# Shaping a nanobody against a DUF7455 domain

An aspartate on a short loop between two cysteines marks this site on a DUF7455 domain-containing protein from the Terrabacteria group. Beside it lie two strands, a serine-bearing turn and a helix. Every structure and change in binding here comes from computation, not experiment.

Target sequence: MSMTTTHSPSETATAPELSSLDRCDSCGAQAYVRVRLQSGELFFCGHHASEVKLALAETAMEWLDETDRLIADESI

Starting nanobody: QVQLQESGGGLVQAGGSLRLSCAASGNISELYRMGWYRQAPGKEREFVAAITRFGRTNYADSVKGRFTISRDNAKNTVYLQMNSLKPEDTAVYYCASTVFGYWGQGTQVTVSS

The two are predicted to dock like this:
């Protein structure tokens, strides 16, 4: 095993679609999840996304889940 | 529990206007997006308009430009201003918060030609 230098672990980093301006529709904290319904969109923090996921399972057309940003921050 | 109560329905001539109100009470922390759905006789219930707690709106294509939804968070009340009404708008209008399935009892809107 050599330290021959560079190793570049590949991370599929994409620019976040959600920012601190996006607020959880339950509590007002920063949203990390956006749920697209036929009738529009809802935004949730990680906690409230988990609380409503079952209730929205049959109506959600798209789940944008950026909660991995919390896990990535913690790994630093 | 959340209770939703609609008001403001009625009979109106085509081209006229009505304003619906939906007052919410109870555990209002479970209200996320509130809106209006309608069901005409013999048809499936359809989305009309919705507004989030922070003012983001969505409208069905059939009502864009004619209906305006608004929300007064201090009063926990959502309004639907319906202008340029057509006979095709005749339906029972339901106030709803669809995350947890809260629905009002409905209010009849009848638009005569």
């Amino acid at each position: 095993m050599s330290m021959t230098t560079t190793h570049s672990p590949s991370e599929t980093a994409t620019a976040p679609e959600l920012s601190s301006l996006d607020r959880c529709d339950s509590c007002g904290a920063q949203a990390y999840v956006r749920v697209r319904l036929q009738s529009g969109e809802l935004f949730f923090c990680g906690h409230h996304a988990s609380e409503v996921k079952l209730a929205l399972a049959e109506t959600a057309m798209e789940w944008l889940d950026e909660t991995d940003r919390l896990i990535a921050d913690e790994s630093i | 529990q959340v209770q939703l109560q609609e008001s403001g329905g009625g009979l109106v001539q085509a081209g006229g206007s009505l304003r619906l109100s939906c007052a919410a009470s109870g555990n209002i922390s479970e209200l996320y997006r509130m809106g209006w759905y309608r069901q005409a006789p013999g048809k499936e219930r359809e989305f009309v308009a919705a507004i989030t707690r922070f003012g983001r709106t969505n409208y069905a294509d059939s009502v864009k430009g004619r209906f305006t939804i608004s929300r007064d968070n201090a009063k926990n009340t959502v309004y639907l201003q319906m202008n340029s009404l057509k006979p095709e708008d005749t339906a029972v209008y339901y106030c709803a918060s669809t995350v947890f399935g809260y629905w009002g009892q409905g209010t009849q809107v009848t638009v005569s030609s």

Numbering is sequential along each chain, not by an antibody scheme. Each candidate is made from and compared with the parent, the best design so far.

## CDR1, CDR2 and the aspartate loop

Binder Tyr32 rests on target Ser26, Phe44 and Val52. Binder Arg56 forms a salt bridge with target Asp25, hydrogen-bonds to the Glu41 backbone and lies against Phe43. Would Y32F/R56G help or hurt?

Result: Hurt, by prediction, and no reliable pose emerges. Glycine cannot supply any of arginine's side-chain contacts, a likely cost, though tyrosine's hydroxyl goes too.

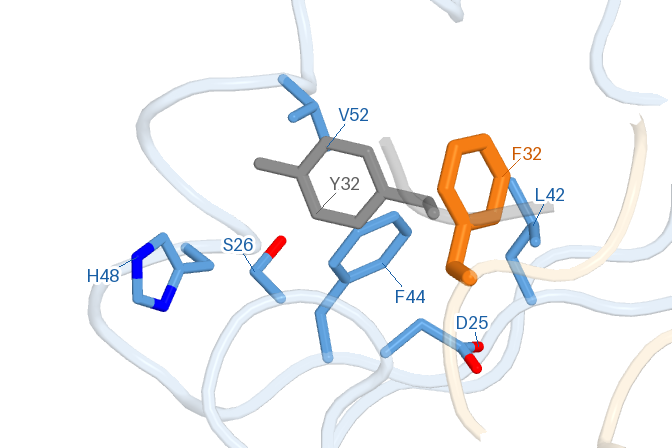
Y32F near target Ser26, Phe44 and Val52, with the old side chain gray, the new one orange and target residues blue. Only one of the repeated predictions is pictured each time, with dashes for its possible hydrogen bonds; the text counts only contacts that most of the models share.

Binder Arg53 hydrogen-bonds to the target's Ser26 backbone, while Arg56 pairs with Asp25. Say we engineer in R53F/R56S: gain, loss or no real change?

Result: A predicted loss, with the placement uncertain. Removing two positive charges beside an acidic loop plausibly explains it.

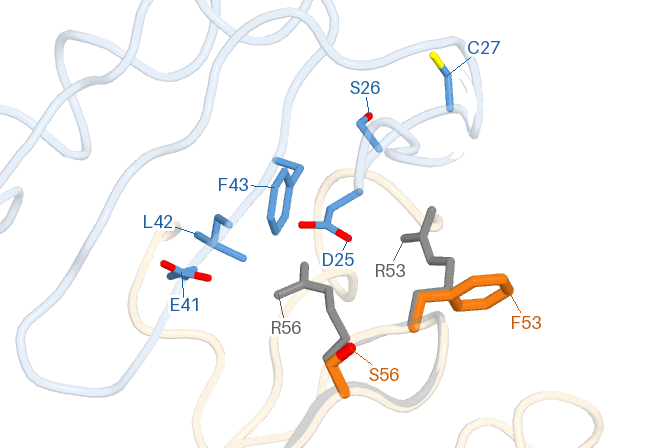
R53F/R56S overlaid on the parent's pose, near target Asp25, Ser26 and Glu41.

Binder Phe54 covers target Arg23, Asp25 and Gly28, and binder Asn58 grazes Ser39 and Gly40. Does F54Y/N58P bind more tightly than the parent?

Result: No, modelled binding is weaker, without a dependable pose. Proline may distort the strand leaving CDR2.

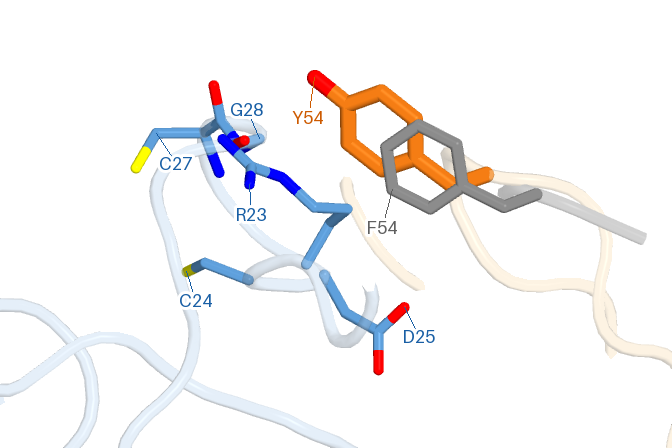
F54Y beside target Arg23, Asp25 and Gly28.

With Phe54 still on that loop and binder Val99 touching target Val52 and Leu56, does F54Q/V99I make a weaker binder?

Result: Not weaker but stronger, as computed, and this becomes the parent. Gln54 gives up Arg23, keeps Asp25 and Gly28, and hydrogen-bonds to the Ser26 backbone. Ile99 additionally reaches Leu42. An amide on a polar loop and extra carbon in a greasy patch could both contribute.

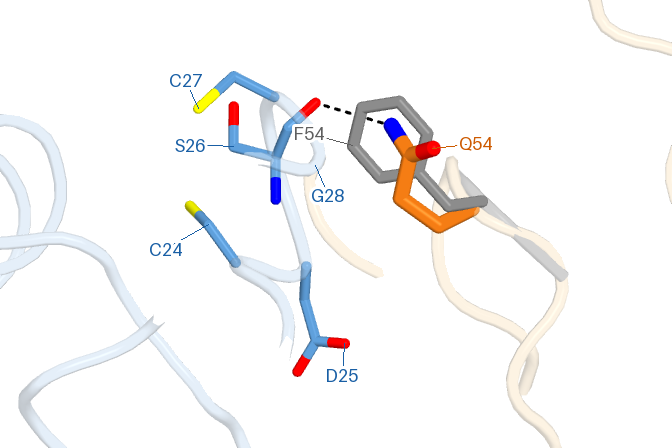
F54Q near target Asp25, Ser26 and Gly28, with the old binder overlaid on the new pose.

Binder Tyr32 now also touches target His48 and hydrogen-bonds to Glu51, and binder Thr52 sits against Asp25. Should Y32N/T52Q be avoided?

Result: Yes, predicted binding drops sharply and the pose is unresolved. The longer glutamine may crowd Asp25, while asparagine cannot span tyrosine's contacts.

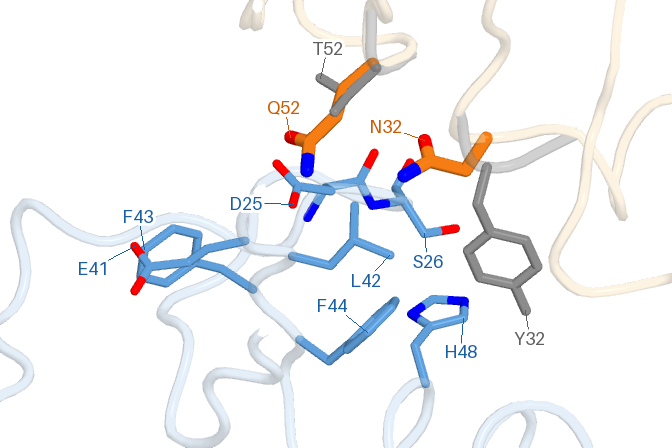
Y32N/T52Q overlaid on the parent's pose, near target Asp25, Ser26 and Phe44.

Binder Arg56 holds target Asp25, Glu41 and Phe43, while Asn58 only brushes the Ser39 turn. Would R56Y/N58S help or hurt?

Result: Hurt badly, in the model, leaving no trustworthy pose. Tyrosine offers bulk but no charge, which again points to the salt bridge.

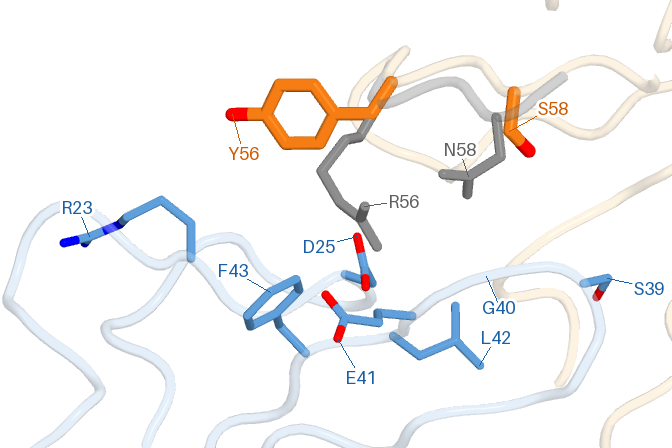
R56Y/N58S near target Asp25, Ser39, Glu41 and Phe43.

## CDR3, the helix and neighbouring contacts

Binder Ile99 nestles among target Leu42, Val52 and Leu56, and Tyr32 stretches from Ser26 to the helix. Is Y32H/I99R a gain, a loss or neither?

Result: A computed loss, with no clear placement. Putting a charge among three hydrophobic side chains is probably costly.

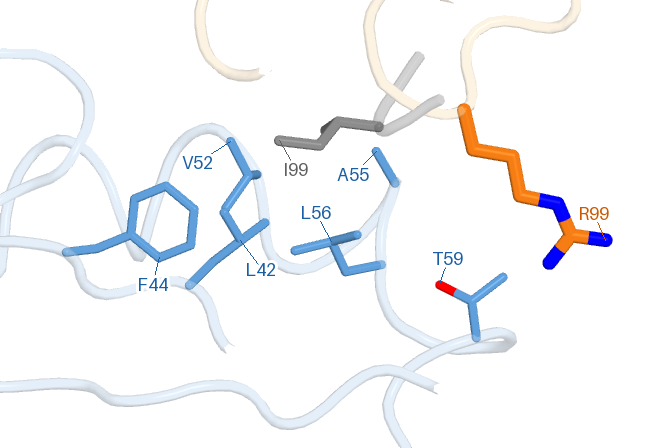
I99R overlaid on the parent's pose, near target Leu42, Val52 and Leu56.

Binder Thr52 touches target Asp25, and binder Phe100 lies on target Val52 and Ala55. Does T52E/F100W bind more tightly?

Result: No, it is predicted to be far weaker, and its pose is doubtful. Glutamate may repel Asp25, and tryptophan may be too broad for this spot on the helix.

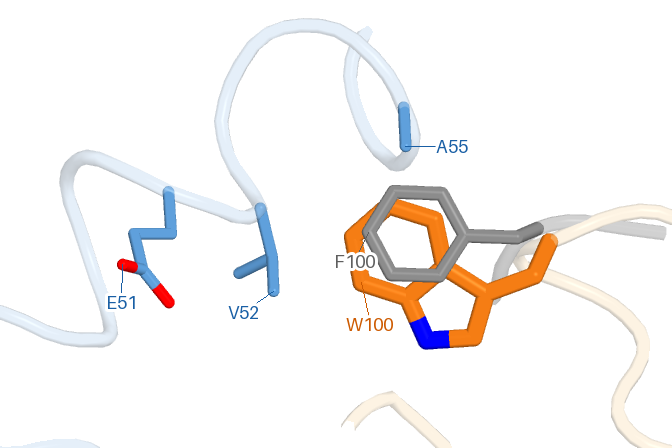
F100W overlaid on the parent's pose, near target Glu51, Val52 and Ala55.

Binder Arg33 hydrogen-bonds to the side chain and backbone of target Ser39 and touches Leu42, while Phe100 leans on the helix. Does R33A/F100R weaken the binder?

Result: Yes, by prediction, and it finds no convincing pose. Nothing obvious replaces the bonds to Ser39, and a charge takes the place of a hydrophobic ring.

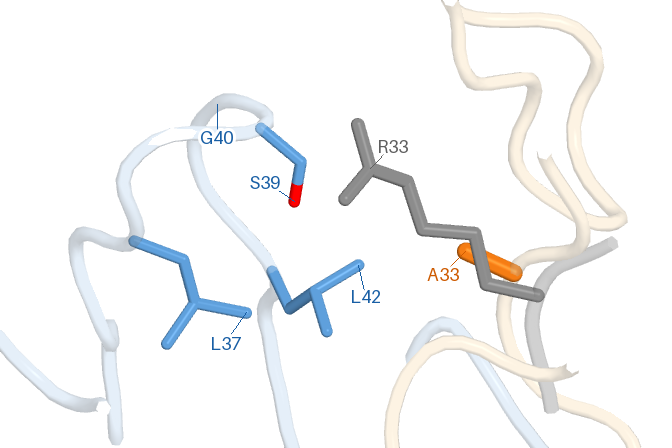
R33A beside target Ser39 and Leu42.

Binder Tyr32 reaches target Phe44 and Glu51, next to Ile99 in the Leu42, Val52 and Leu56 patch. Should Y32Q/I99L be avoided?

Result: Yes, modelled binding falls. Leucine branches differently from isoleucine and may fit less well, but without a reliable pose the cause stays open.

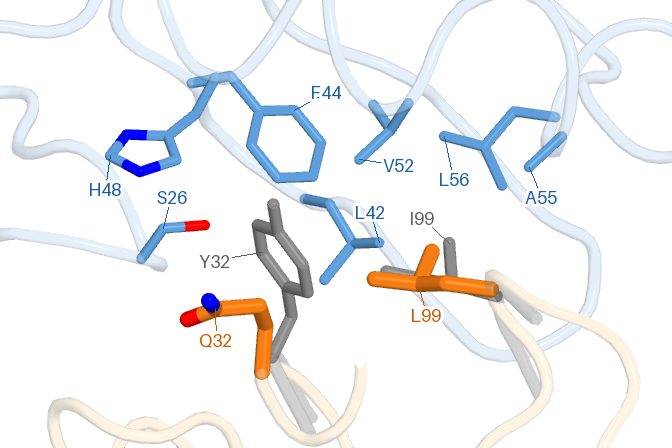
Y32Q/I99L near target Leu42, Phe44, Val52 and Leu56.

With binder Thr52 against target Asp25 and Ile99 in that same patch, would T52L/I99F help or hurt?

Result: Hurt, as computed, with the placement unsettled. Both replacements add bulk, perhaps more than these positions can hold.

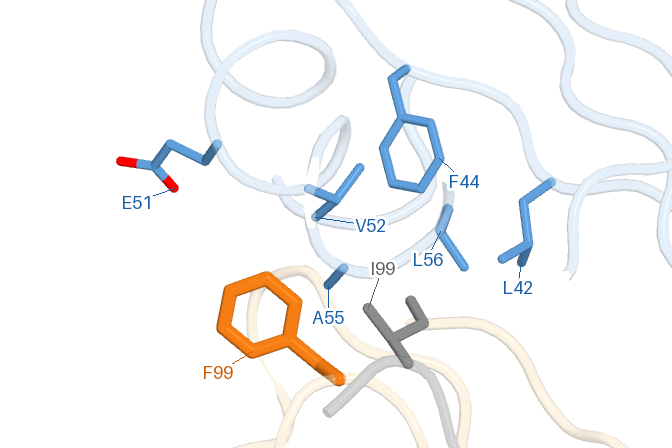
I99F overlaid on the parent's pose, near target Leu42, Val52 and Leu56.

## The Ser39 turn and its surroundings

Binder Arg33 supplies the hydrogen bonds to target Ser39, which Asn58 hardly touches. Say we introduce R33D/N58R: gain, loss or no real change?

Result: A predicted gain, and the new parent. Arg58 takes over both bonds to Ser39 and touches Gly40, while Asp33 retains only the Leu42 contact. Binder Arg53 also settles against target Ser26, and Gln54 adds a backbone-to-backbone bond with Asp25. Arginine may simply reach the turn better from position 58.

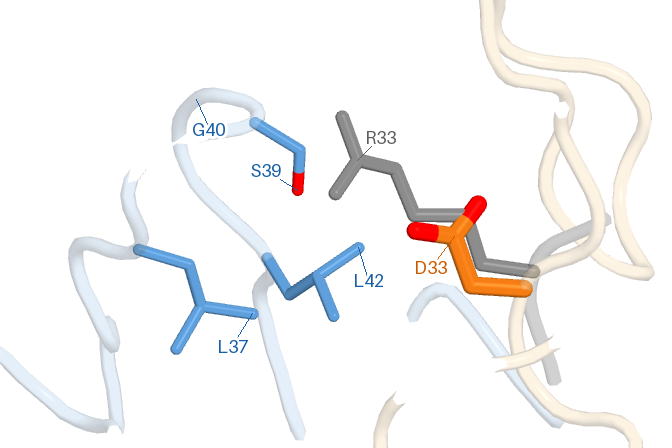
R33D beside target Ser39 and Leu42.

Binder Arg58 now holds target Ser39, and Phe100 meets Val52 and Ala55. Does R58I/F100W bind more tightly?

Result: No, computed binding is much weaker, with no credible pose. Isoleucine's side chain cannot hydrogen-bond, and tryptophan again accompanies a steep fall.

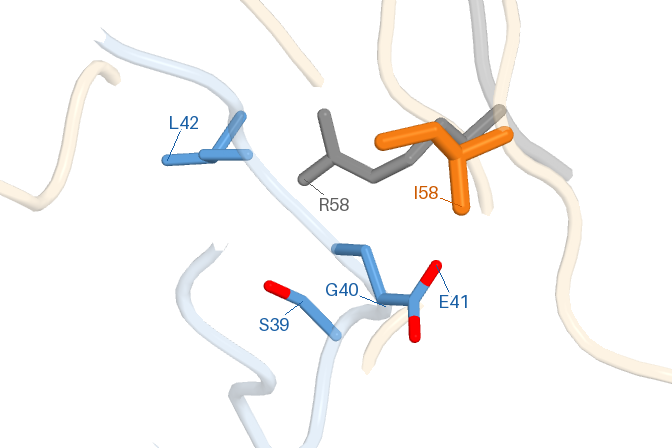
R58I beside target Ser39 and Gly40.

Binder Tyr32 touches target Ser26, Phe44, His48, Glu51 and Val52, and Phe100 sits on the helix. Does Y32V/F100Y make a weaker binder?

Result: Stronger, in fact, by prediction, so it becomes the parent. Val32 touches only Ser26, and Tyr100 only Ala55. However, binder Ile99 gains target Phe44, Thr98 meets Ser39, and Arg53 trades packing on Ser26 for a bond to its backbone. Gln54 loses its Asp25 backbone bond and its packing on Ser26. The compact valine may let CDR3 settle closer, though neither replacement is tested alone.

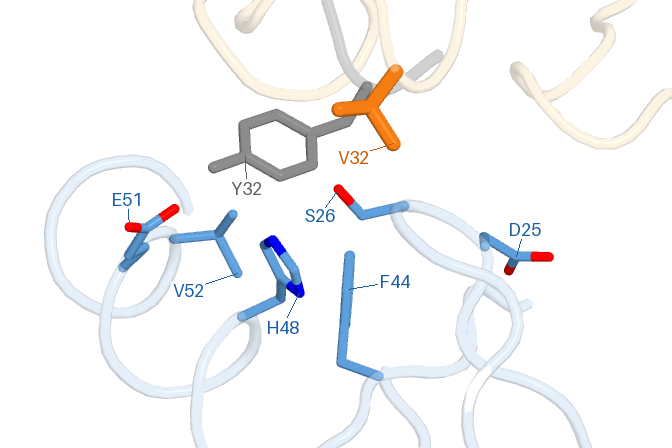
Y32V near target Ser26, Phe44, Glu51 and Val52.

Binder Asp33 touches target Leu42, and Arg58 bonds twice to Ser39. Should D33E/R58N be avoided?

Result: Yes, predicted binding drops. Glu33 keeps Leu42 and bonds to the Ser39 side chain, Asn58 bonds to its backbone, and Val32 gains Asp25. Yet binder Thr98 loses Ser39 and Ile99 loses Phe44, suggesting that the shared bonds come at the expense of CDR3 packing.

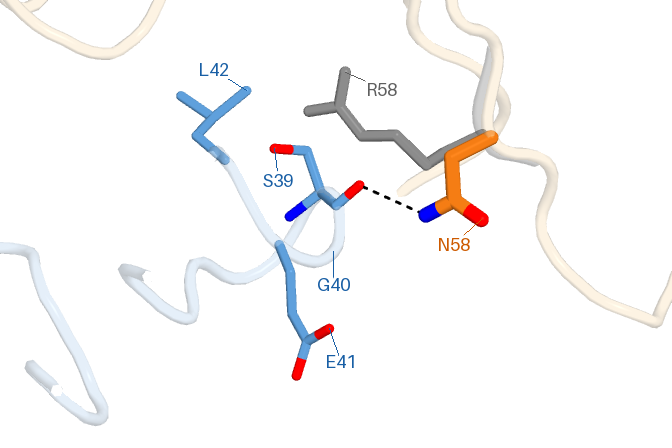
R58N beside target Ser39 and Gly40.

Binder Arg58 and Thr98 both meet target Ser39. Would R58P/T98I help or hurt?

Result: Hurt greatly, in the model, and the pose becomes unreliable. Neither new side chain can hydrogen-bond to serine, and proline may also strain the backbone.

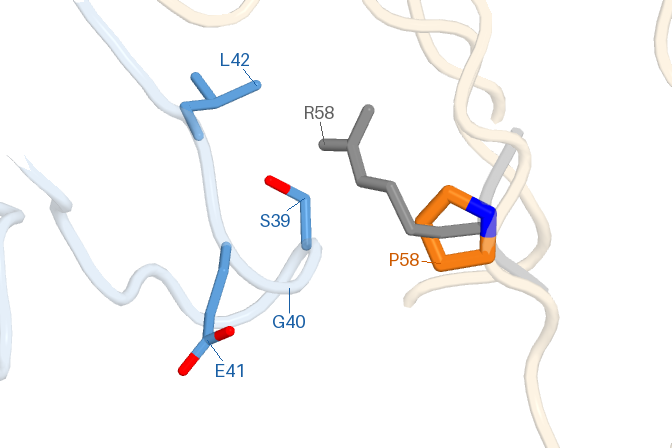
R58P overlaid on the parent's pose, near target Ser39 and Gly40.

## Around Ser26

Binder Arg53 bonds to the side chain and backbone of target Ser26, as Arg58 does with Ser39. Is R53Y/R58G a gain, a loss or neither?

Result: A large predicted loss. Tyr53 only skims Asp25 and Ser26, and Gly58 makes no lasting contact. Binder Val32 gains Asp25, but Asp33 leaves Leu42 and Thr98 leaves Ser39. Releasing both serines probably loosens the whole interface.

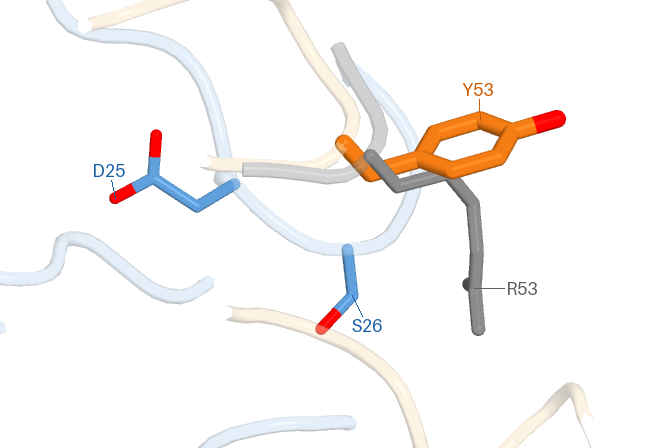
R53Y beside target Asp25 and Ser26.

Binder Val32 touches target Ser26, to which Arg53 hydrogen-bonds. Does V32Y/R53K bind more tightly?

Result: No, modelled binding is weaker. Tyr32 keeps Ser26 and regains His48, Val52 and the Glu51 bond, and Gln54 packs against Ser26. But Lys53 scarcely reaches the loop, Thr98 loses Ser39 and Ile99 loses Phe44. Charge alone seems not to replace arginine's hydrogen bonds, and tyrosine may displace CDR3.

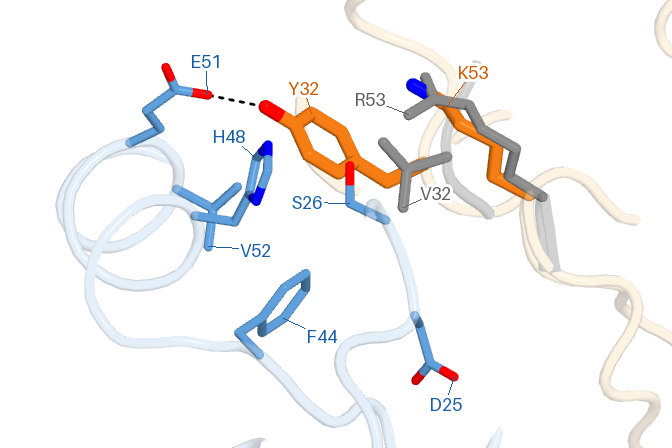
V32Y/R53K near target Ser26, His48, Glu51 and Val52.

## The whole interface

The best design carries Y32V/R33D/F54Q/N58R/V99I/F100Y. It is predicted to bind far better than the start, with moderate confidence in the modelled interface.

Final sequence: QVQLQESGGGLVQAGGSLRLSCAASGNISELVDMGWYRQAPGKEREFVAAITRQGRTRYADSVKGRFTISRDNAKNTVYLQMNSLKPEDTAVYYCASTIYGYWGQGTQVTVSS

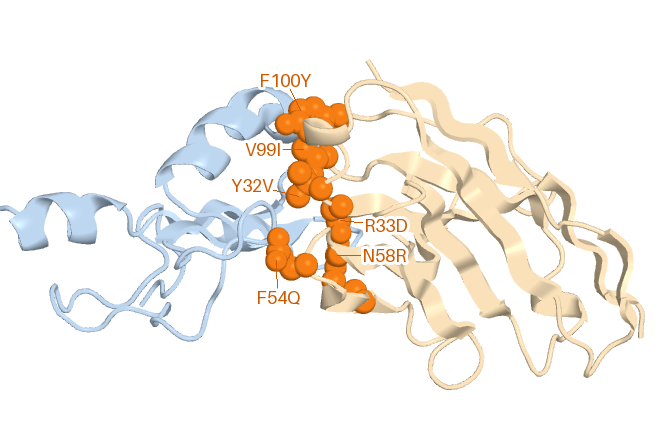
The final complex, with the target pale blue, the binder pale orange and side chains that differ from the start as orange spheres.

Because replacements always come in pairs, single-position preferences are inferences. On the target's polar loops, the predictions favor three binder arginines: Arg56 for Asp25, Arg53 for Ser26 and Arg58 for Ser39. A small Thr52 and a hydrogen-bonding Gln54 complete the grip on the aspartate loop, while Phe47 and Thr98 flank Ser39. Asp33 is favored in partnership with Arg58.

For the target's hydrophobic patch of Leu42, Phe44, Val52 and Leu56, they favor Ile99, with a compact Val32 nearby and a single aromatic ring, Tyr100, on Ala55. They disfavor removing any of the three arginines, enlarging position 52, putting charge or a ring at 99, and using tryptophan or arginine at 100.